User: What is the target, and where does the binder sit on it?

Reply: It is the pentacotripeptide-repeat region of a PRORP domain-containing protein from malvids. The binder, a nanobody, sits against helices that mix nonpolar side chains with acidic and basic ones. All structures and binding changes here are computed predictions, not laboratory measurements.

User: These are the sequences, numbered sequentially along each chain.

Target: MNVLLQAAPAYSNGVKPDVVTYTILMKALIRVDKFHKVPAVYEEMILSGCTPDRKARAMLRSALRYIKQAVKS

Starting nanobody: QVQLVESGGGLVQAGGSLRLSCAASGFTLDDVLEWWYRQAPGKEREWVAAIYSGGGPTWYADSVKGRFTISRDNAKNTVYLQMNSLKPEDTAVYYCNVFILYDDDSDERYWGQGTQVTVSA

Here is the predicted structure of the unmutated complex.
Amino acid sequence: MNVLLQAAPAYSNGVKPDVVTYTILMKALIRVDKFHKVPAVYEEMILSGCTPDRKARAMLRSALRYIKQAVKS
Amino acid sequence: QVQLVESGGGLVQAGGSLRLSCAASGFTLDDVLEWWYRQAPGKEREWVAAIYSGGGPTWYADSVKGRFTISRDNAKNTVYLQMNSLKPEDTAVYYCNVFILYDDDSDERYWGQGTQVTVSA
Repeated sequence: MNVLLQAAPAYSNGVKPDVVTYTILMKALIRVDKFHKVPAVYEEMILSGCTPDRKARAMLRSALRYIKQAVKS
Repeated sequence: QVQLVESGGGLVQAGGSLRLSCAASGFTLDDVLEWWYRQAPGKEREWVAAIYSGGGPTWYADSVKGRFTISRDNAKNTVYLQMNSLKPEDTAVYYCNVFILYDDDSDERYWGQGTQVTVSA
């Protein structure tokens, strides 16, 4: 499912995704418990030239925390 | 002071293999996200692999999936990138990058100096 952003109409049309697009995708992944996909989406945001805001960093921290706990169990 | 030192690059024929190392000093690779990036001449930098040191999940770019394997050795505080079935398009300077996200939502990134990988036809 890491290709959800790449399949988005704006991305497919050559329009660069913005911070809001990446943040919406990160939120959607968290809501469906796909925490392990969040770090790659975050990094793609940076590579696209977007600057993560504090909300985006908080979502990444939440995903990493969940991943750490899931592996430990 | 944090230092990351890459090693293991070199010249190899297409179809060959190399293993890159990223040795960390000045901090422990606990609970950090380690990325391998590469940048070919005239190209933009891209990530190719990542590992979360706190739990072991890995990520790969589609262009290297199935050929590259990222791993870590906690005892040596070192992350490795095993690169198999190398192609000329894998030619680049490879950088390791450590991303640390702190409890106050601040972050830091550290980069190594890079190691050259050249794949000849």

How do they meet?

Reply: The nanobody's Trp35, Tyr37, Trp47 and Trp59 cover the target's surface around Pro39 and Glu43. Its Leu33, Tyr52, Phe99 and Leu101 lie against the stretch from target Leu60 to Lys68. Its Asp31, Asp105 and Arg109 form salt bridges with target Lys68, Arg61 and Glu43, respectively. This design is the first incumbent, the one to beat.

User: Does the Y52H, L101R mutant outperform it?

Reply: No, it is predicted to underperform, with no reliable pose. Binder Tyr52 packs against target Leu64, Ile67 and Lys68, and binder Leu101 against Arg57, Leu60 and Arg61. Histidine offers less nonpolar surface, and a new arginine may repel the target's.

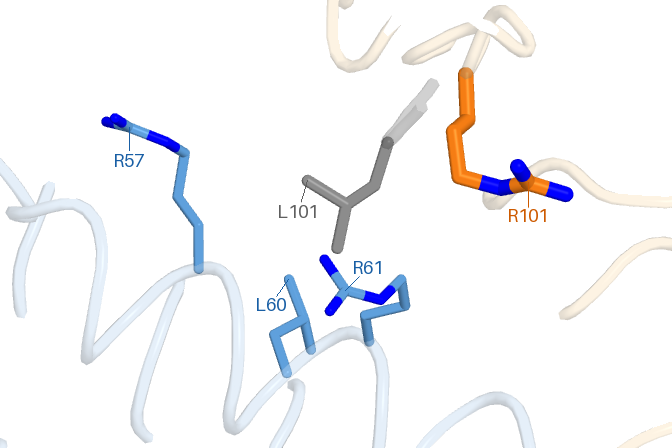
L101R overlaid on the incumbent's pose near target Arg57, Leu60 and Arg61, with the old side chain gray, the new orange and the target's residues blue. Here and below, any dashes link polar atoms that lie close in one sampled model; the text counts only contacts that most of the models share.

User: Do D31S and Y102A improve recognition?

Reply: No, predicted recognition worsens, and placement becomes uncertain. Serine cannot keep the salt bridge from binder Asp31 to target Lys68. Binder Tyr102 only grazes target Arg61, though it might support its own loop.

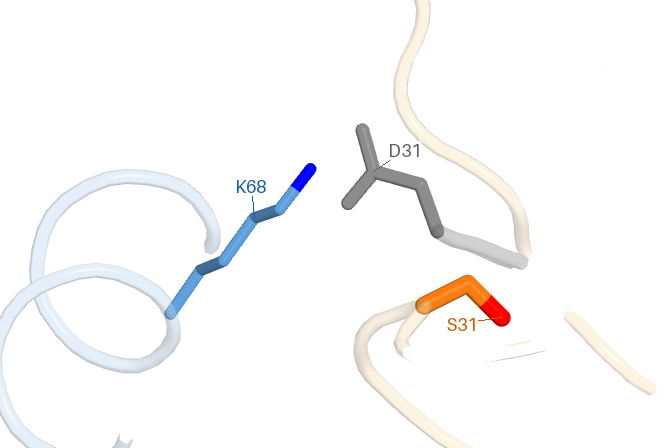
D31S beside target Lys68.

User: Do D105G and D107G help or hurt?

Reply: They hurt in the prediction, leaving no dependable pose. Binder Asp105 pairs with target Arg61, while binder Asp107 brushes Tyr42 and Arg57. Two glycines remove negative charge near the arginines and may loosen CDR3, the third binding loop.

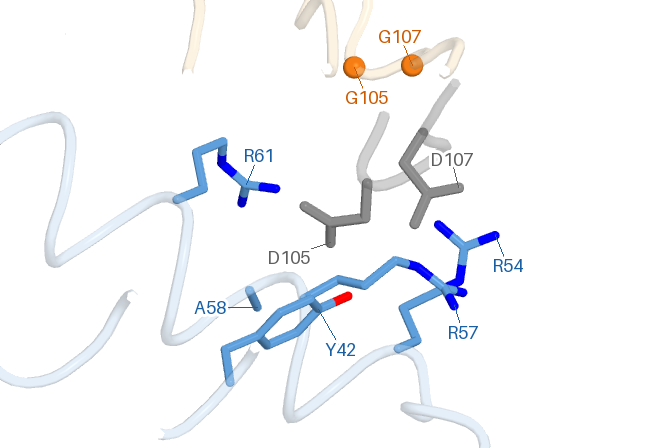
D105G and D107G overlaid on the incumbent's pose near target Tyr42, Arg57 and Arg61.

User: Does G55F with R109G beat the incumbent?

Reply: No, it is expected to bind less well, and its position is unresolved. Binder Arg109 gives up its salt bridge to target Glu43, and phenylalanine may crowd the spot where binder Gly55 skims target Val71.

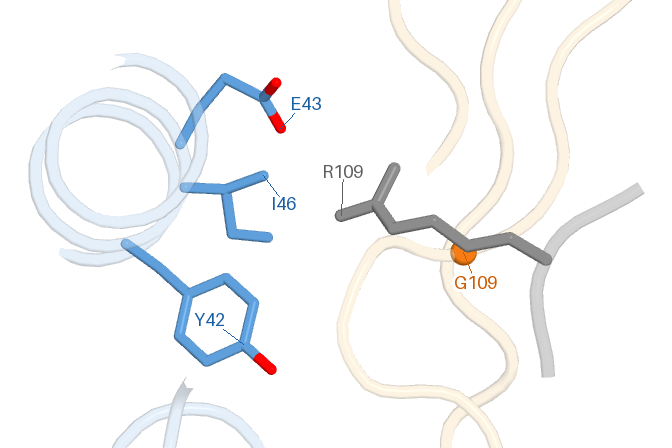
R109G near target Tyr42, Glu43 and Ile46.

User: Is recognition better with L33W and Y52D?

Reply: No, it is predicted to be worse, without a trustworthy pose. Both binder positions pack on target Leu64. Tryptophan may be too bulky there, and aspartate is a poor partner for a hydrocarbon surface.

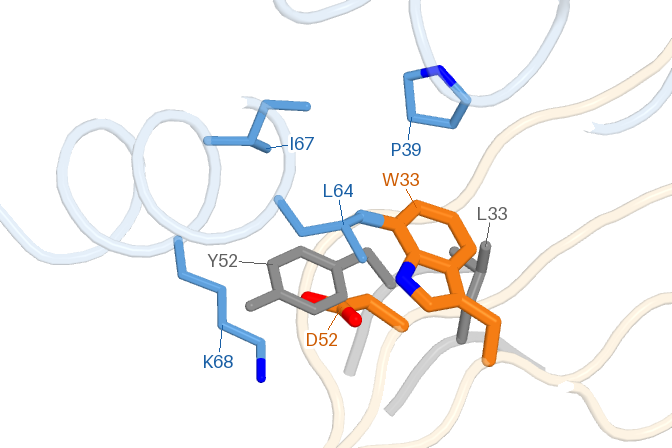
L33W and Y52D near target Pro39, Leu64, Ile67 and Lys68.

User: Do Y52F and D107Q help or hurt?

Reply: They help predicted binding, making this the incumbent. Binder Phe52 keeps the tyrosine's packing on target Leu64, Ile67 and Lys68, so the hydroxyl seems dispensable. Binder Gln107 hydrogen-bonds to target Tyr42, which aspartate only brushed, while binder Pro57 loses its packing on target Ile67. The new bond may explain the gain, but neither mutation is tested alone.

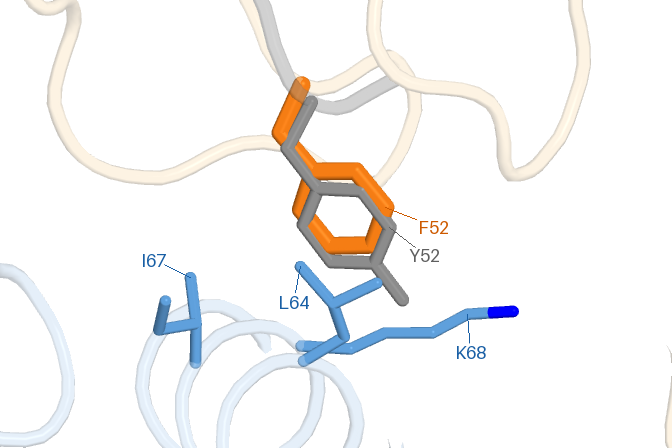
Y52F against target Leu64, Ile67 and Lys68.

User: Does G55W with N97K outperform that design?

Reply: No, it is predicted to fall far short, with no settled pose. Tryptophan may not fit where binder Gly55 skims target Ile67 and Val71. Binder Asn97 has no stable target contact, so any effect of lysine may be indirect.

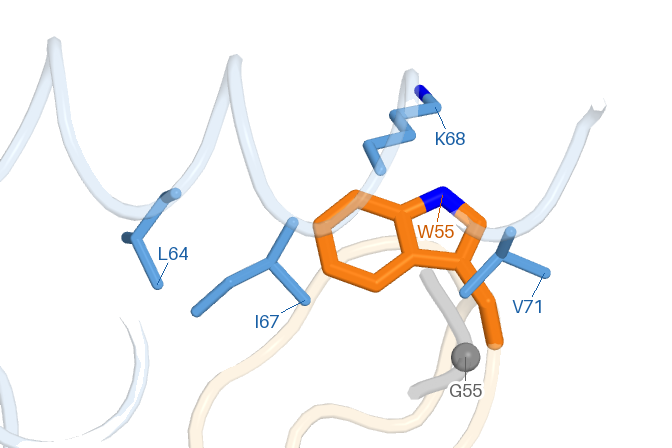
G55W overlaid on the incumbent's pose near target Ile67 and Val71.

User: Do D31K and D105T improve recognition?

Reply: No, modelled recognition worsens sharply, and the pose is unclear. The binder loses the aspartates that pair with target Lys68 and Arg61, and the incoming lysine probably faces a like charge.

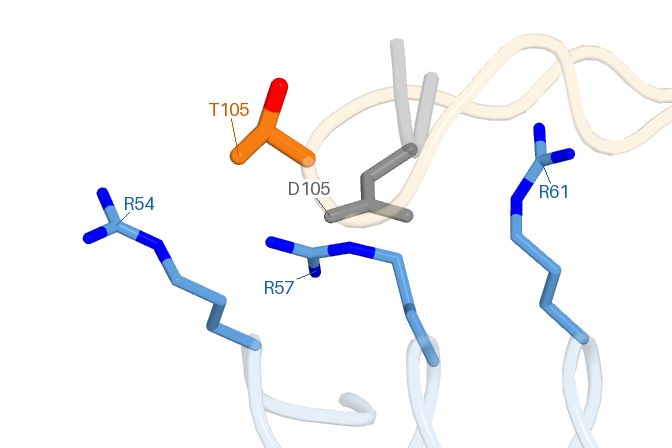
D105T near target Arg54, Arg57 and Arg61.

User: Do L33I and L101G help or hurt?

Reply: They hurt predicted binding badly, leaving placement in doubt. Binder Leu33 packs on target Pro39 and Leu64, where isoleucine's different branching may fit poorly. Glycine removes the binder side chain covering target Leu60 and Arg61.

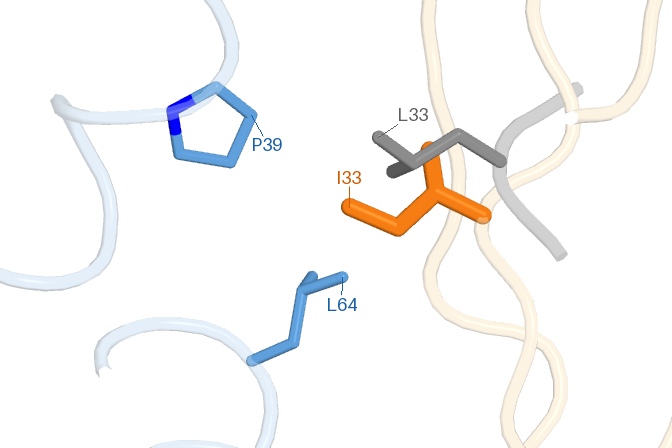
L33I near target Pro39 and Leu64.

User: Can D103A with Q107I beat the incumbent?

Reply: No, it is expected to do much worse, and no firm pose emerges. Isoleucine cannot make binder Gln107's hydrogen bond to target Tyr42. Binder Asp103 has only glancing contact with target Arg61 and Arg65.

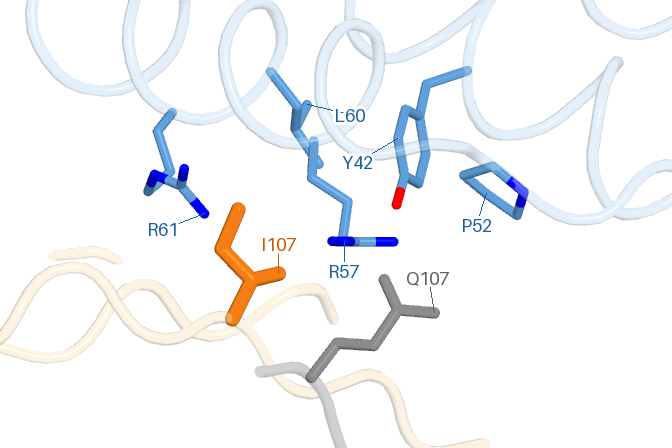
Q107I near target Tyr42, Arg57 and Arg61.

User: Is recognition better with G54R and D105S?

Reply: No, predicted recognition drops steeply, without a reliable pose. Arginine replaces binder Gly54 close to target Lys68, and serine removes the salt bridge to target Arg61. Both make the binder more positive, which probably suits this basic region poorly.

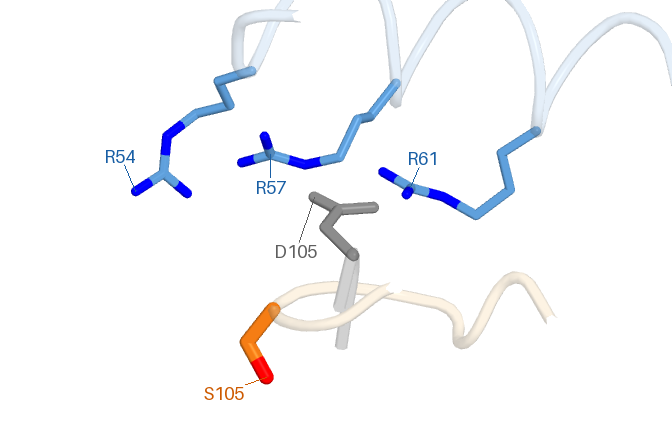
D105S near target Arg54, Arg57 and Arg61.

User: Do F52I and D105R help or hurt?

Reply: They hurt greatly in the prediction, and the binder cannot be placed with confidence. Isoleucine lacks the flat ring lying on target Leu64, Ile67 and Lys68, and arginine reverses the charge facing target Arg61.

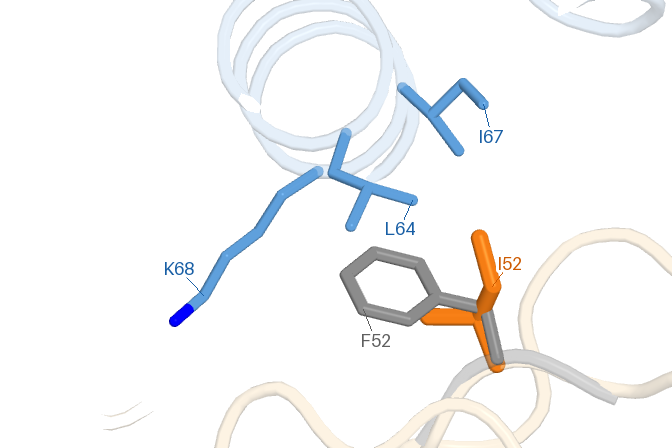
F52I overlaid on the incumbent's pose near target Leu64, Ile67 and Lys68.

User: Does W35V with W59I outperform the incumbent?

Reply: No, it is predicted to underperform by a wide margin, with an uncertain pose. Binder Trp35 packs on target Glu43, while binder Trp59 covers Pro39 and hydrogen-bonds to the His36 backbone. The smaller replacements offer neither broad rings nor side-chain hydrogen bonds.

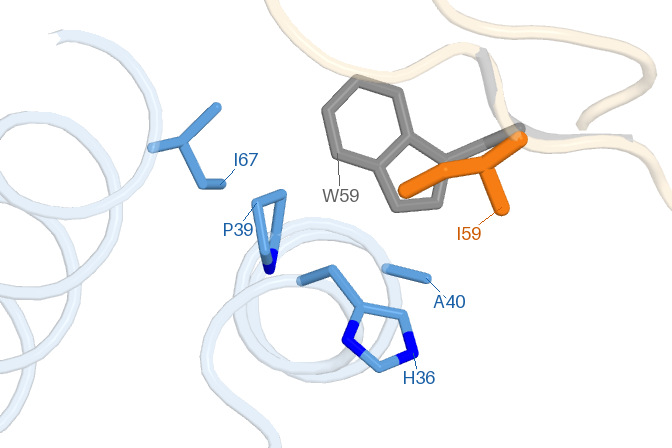
W59I overlaid on the incumbent's pose near target His36 and Pro39.

User: Do L101M and D105K improve recognition?

Reply: No, predicted recognition worsens. Binder Met101 keeps the packing on target Leu60 and Arg61 and adds Arg57, but binder Lys105 loses the aspartate's contacts. The binder's Asp104 takes over the Arg61 salt bridge and its Gln107 packs on Arg57, apparently without compensating for the charge reversal.

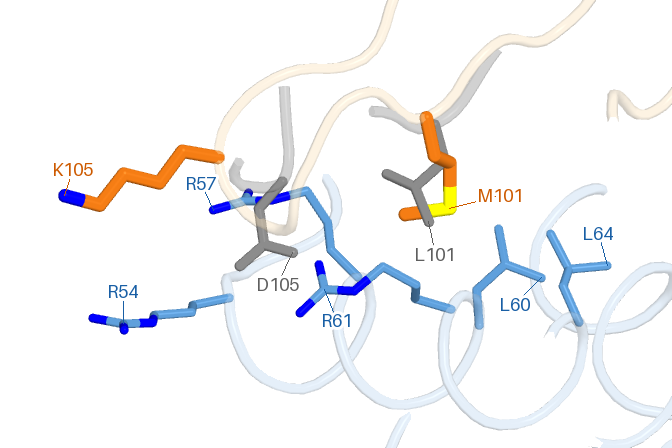
L101M and D105K near target Arg57, Leu60 and Arg61.

User: Do L29S and D103N help or hurt?

Reply: They help in the prediction, and both carry forward into a new incumbent. Binder position 29 has no stable target contact before or after. Binder Asn103 gains a backbone hydrogen bond with target Arg61, and binder Gln107 packs on target Arg57, while binder Asp105 loses its backbone bond to Arg57. This suggests a shift in the loop, though neither mutation can be credited alone.

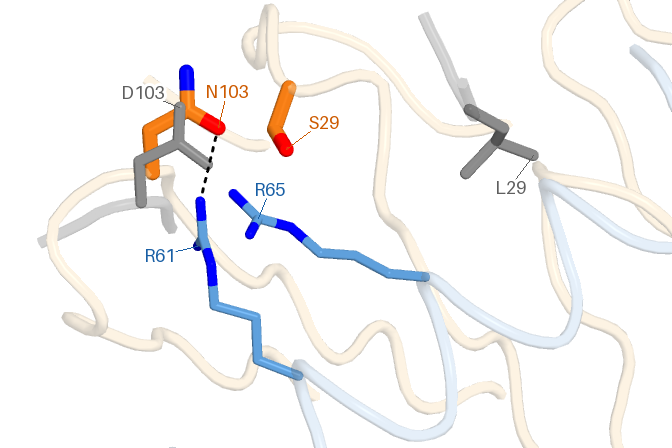
L29S and D103N, with target Arg61 and Arg65.

User: Does G54I with W59S beat that design?

Reply: No, it is expected to be far weaker, with no dependable pose. Serine probably cannot replace binder Trp59's packing on target Pro39 and Ile67 or reach the His36 backbone. Isoleucine adds bulk where binder Gly54 grazes target Lys68 and Val71.

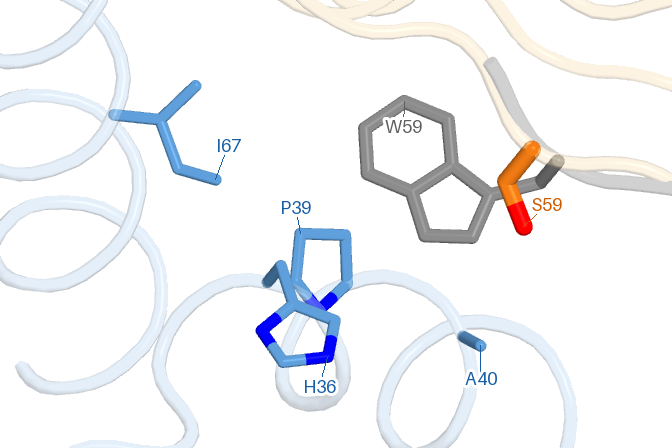
W59S near target His36, Pro39 and Ile67.

User: Is recognition better with F99L and D104Y?

Reply: Yes, predicted recognition improves, and this mutant becomes the incumbent. The new side chains do not explain it: binder Leu99 only brushes target Tyr42 and Leu60, where phenylalanine packed, and binder Tyr104 grazes Arg61 as aspartate did. The benefit may come from rearrangement. Binder Trp35 gains a hydrogen bond to target Glu43, and binder Asp105 trades its salt bridge with target Arg61 for one with Arg54. Meanwhile, binder Leu33 and Phe52 lose their packing on target Leu64 and Lys68, respectively.

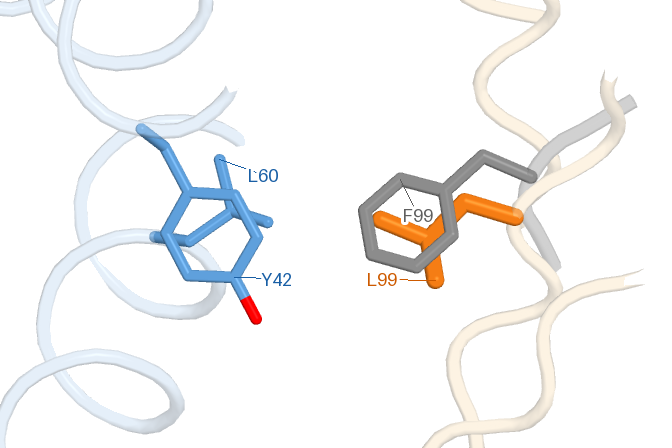
F99L near target Tyr42 and Leu60.

User: Do Y102K and D105G help or hurt?

Reply: They hurt predicted binding severely. Backbone hydrogen bonds with target Arg61 and Arg57 survive, but glycine loses binder Asp105's packing and salt bridges with target Arg54 and Arg57, a likely cause. Binder Phe52 regains target Lys68, while the Trp35 bond to target Glu43 and the Leu101 packing on target Leu60 disappear.

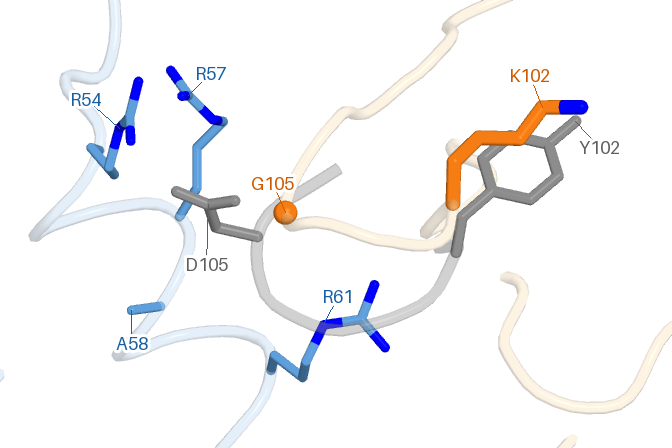
Y102K and D105G near target Arg54, Arg57 and Arg61.

User: Which design is best overall?

Reply: The one carrying L29S, Y52F, F99L, D103N, D104Y and D107Q. It is predicted to bind far better than the start, with moderate confidence in its interface.

Final nanobody: QVQLVESGGGLVQAGGSLRLSCAASGFTSDDVLEWWYRQAPGKEREWVAAIFSGGGPTWYADSVKGRFTISRDNAKNTVYLQMNSLKPEDTAVYYCNVLILYNYDSQERYWGQGTQVTVSA

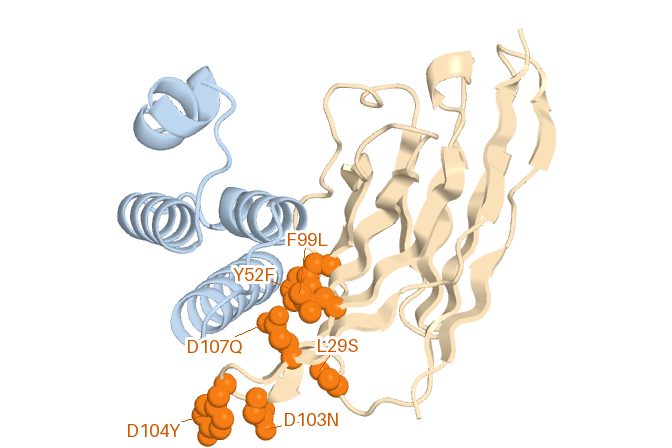
The final complex, with the target pale blue, the binder pale orange and the mutated side chains as orange spheres.

User: What does this target want from a binder?

Reply: The predictions favor aromatic side chains at binder positions 35, 37, 47 and 59, packing and hydrogen-bonding around target His36, Pro39, Glu43 and Glu44. They favor Phe52 against target Leu64, and a nonpolar chain such as Leu101 across target Leu60 and Arg61.

They also favor matched polar partners: binder Asp31 for target Arg61 and Lys68, Asp105 for target Arg54 and Arg57, Arg109 for target Glu43, and Gln107 for target Tyr42. Every mutant replacing Asp105 fares worse, whereas the aspartates at 103, 104 and 107 prove replaceable.

The predictions argue against positive charge near the target's basic stretch, shrinking the binder's tryptophans, and bulk at binder Gly54 or Gly55. Because the mutations all come in pairs, each preference remains an inference.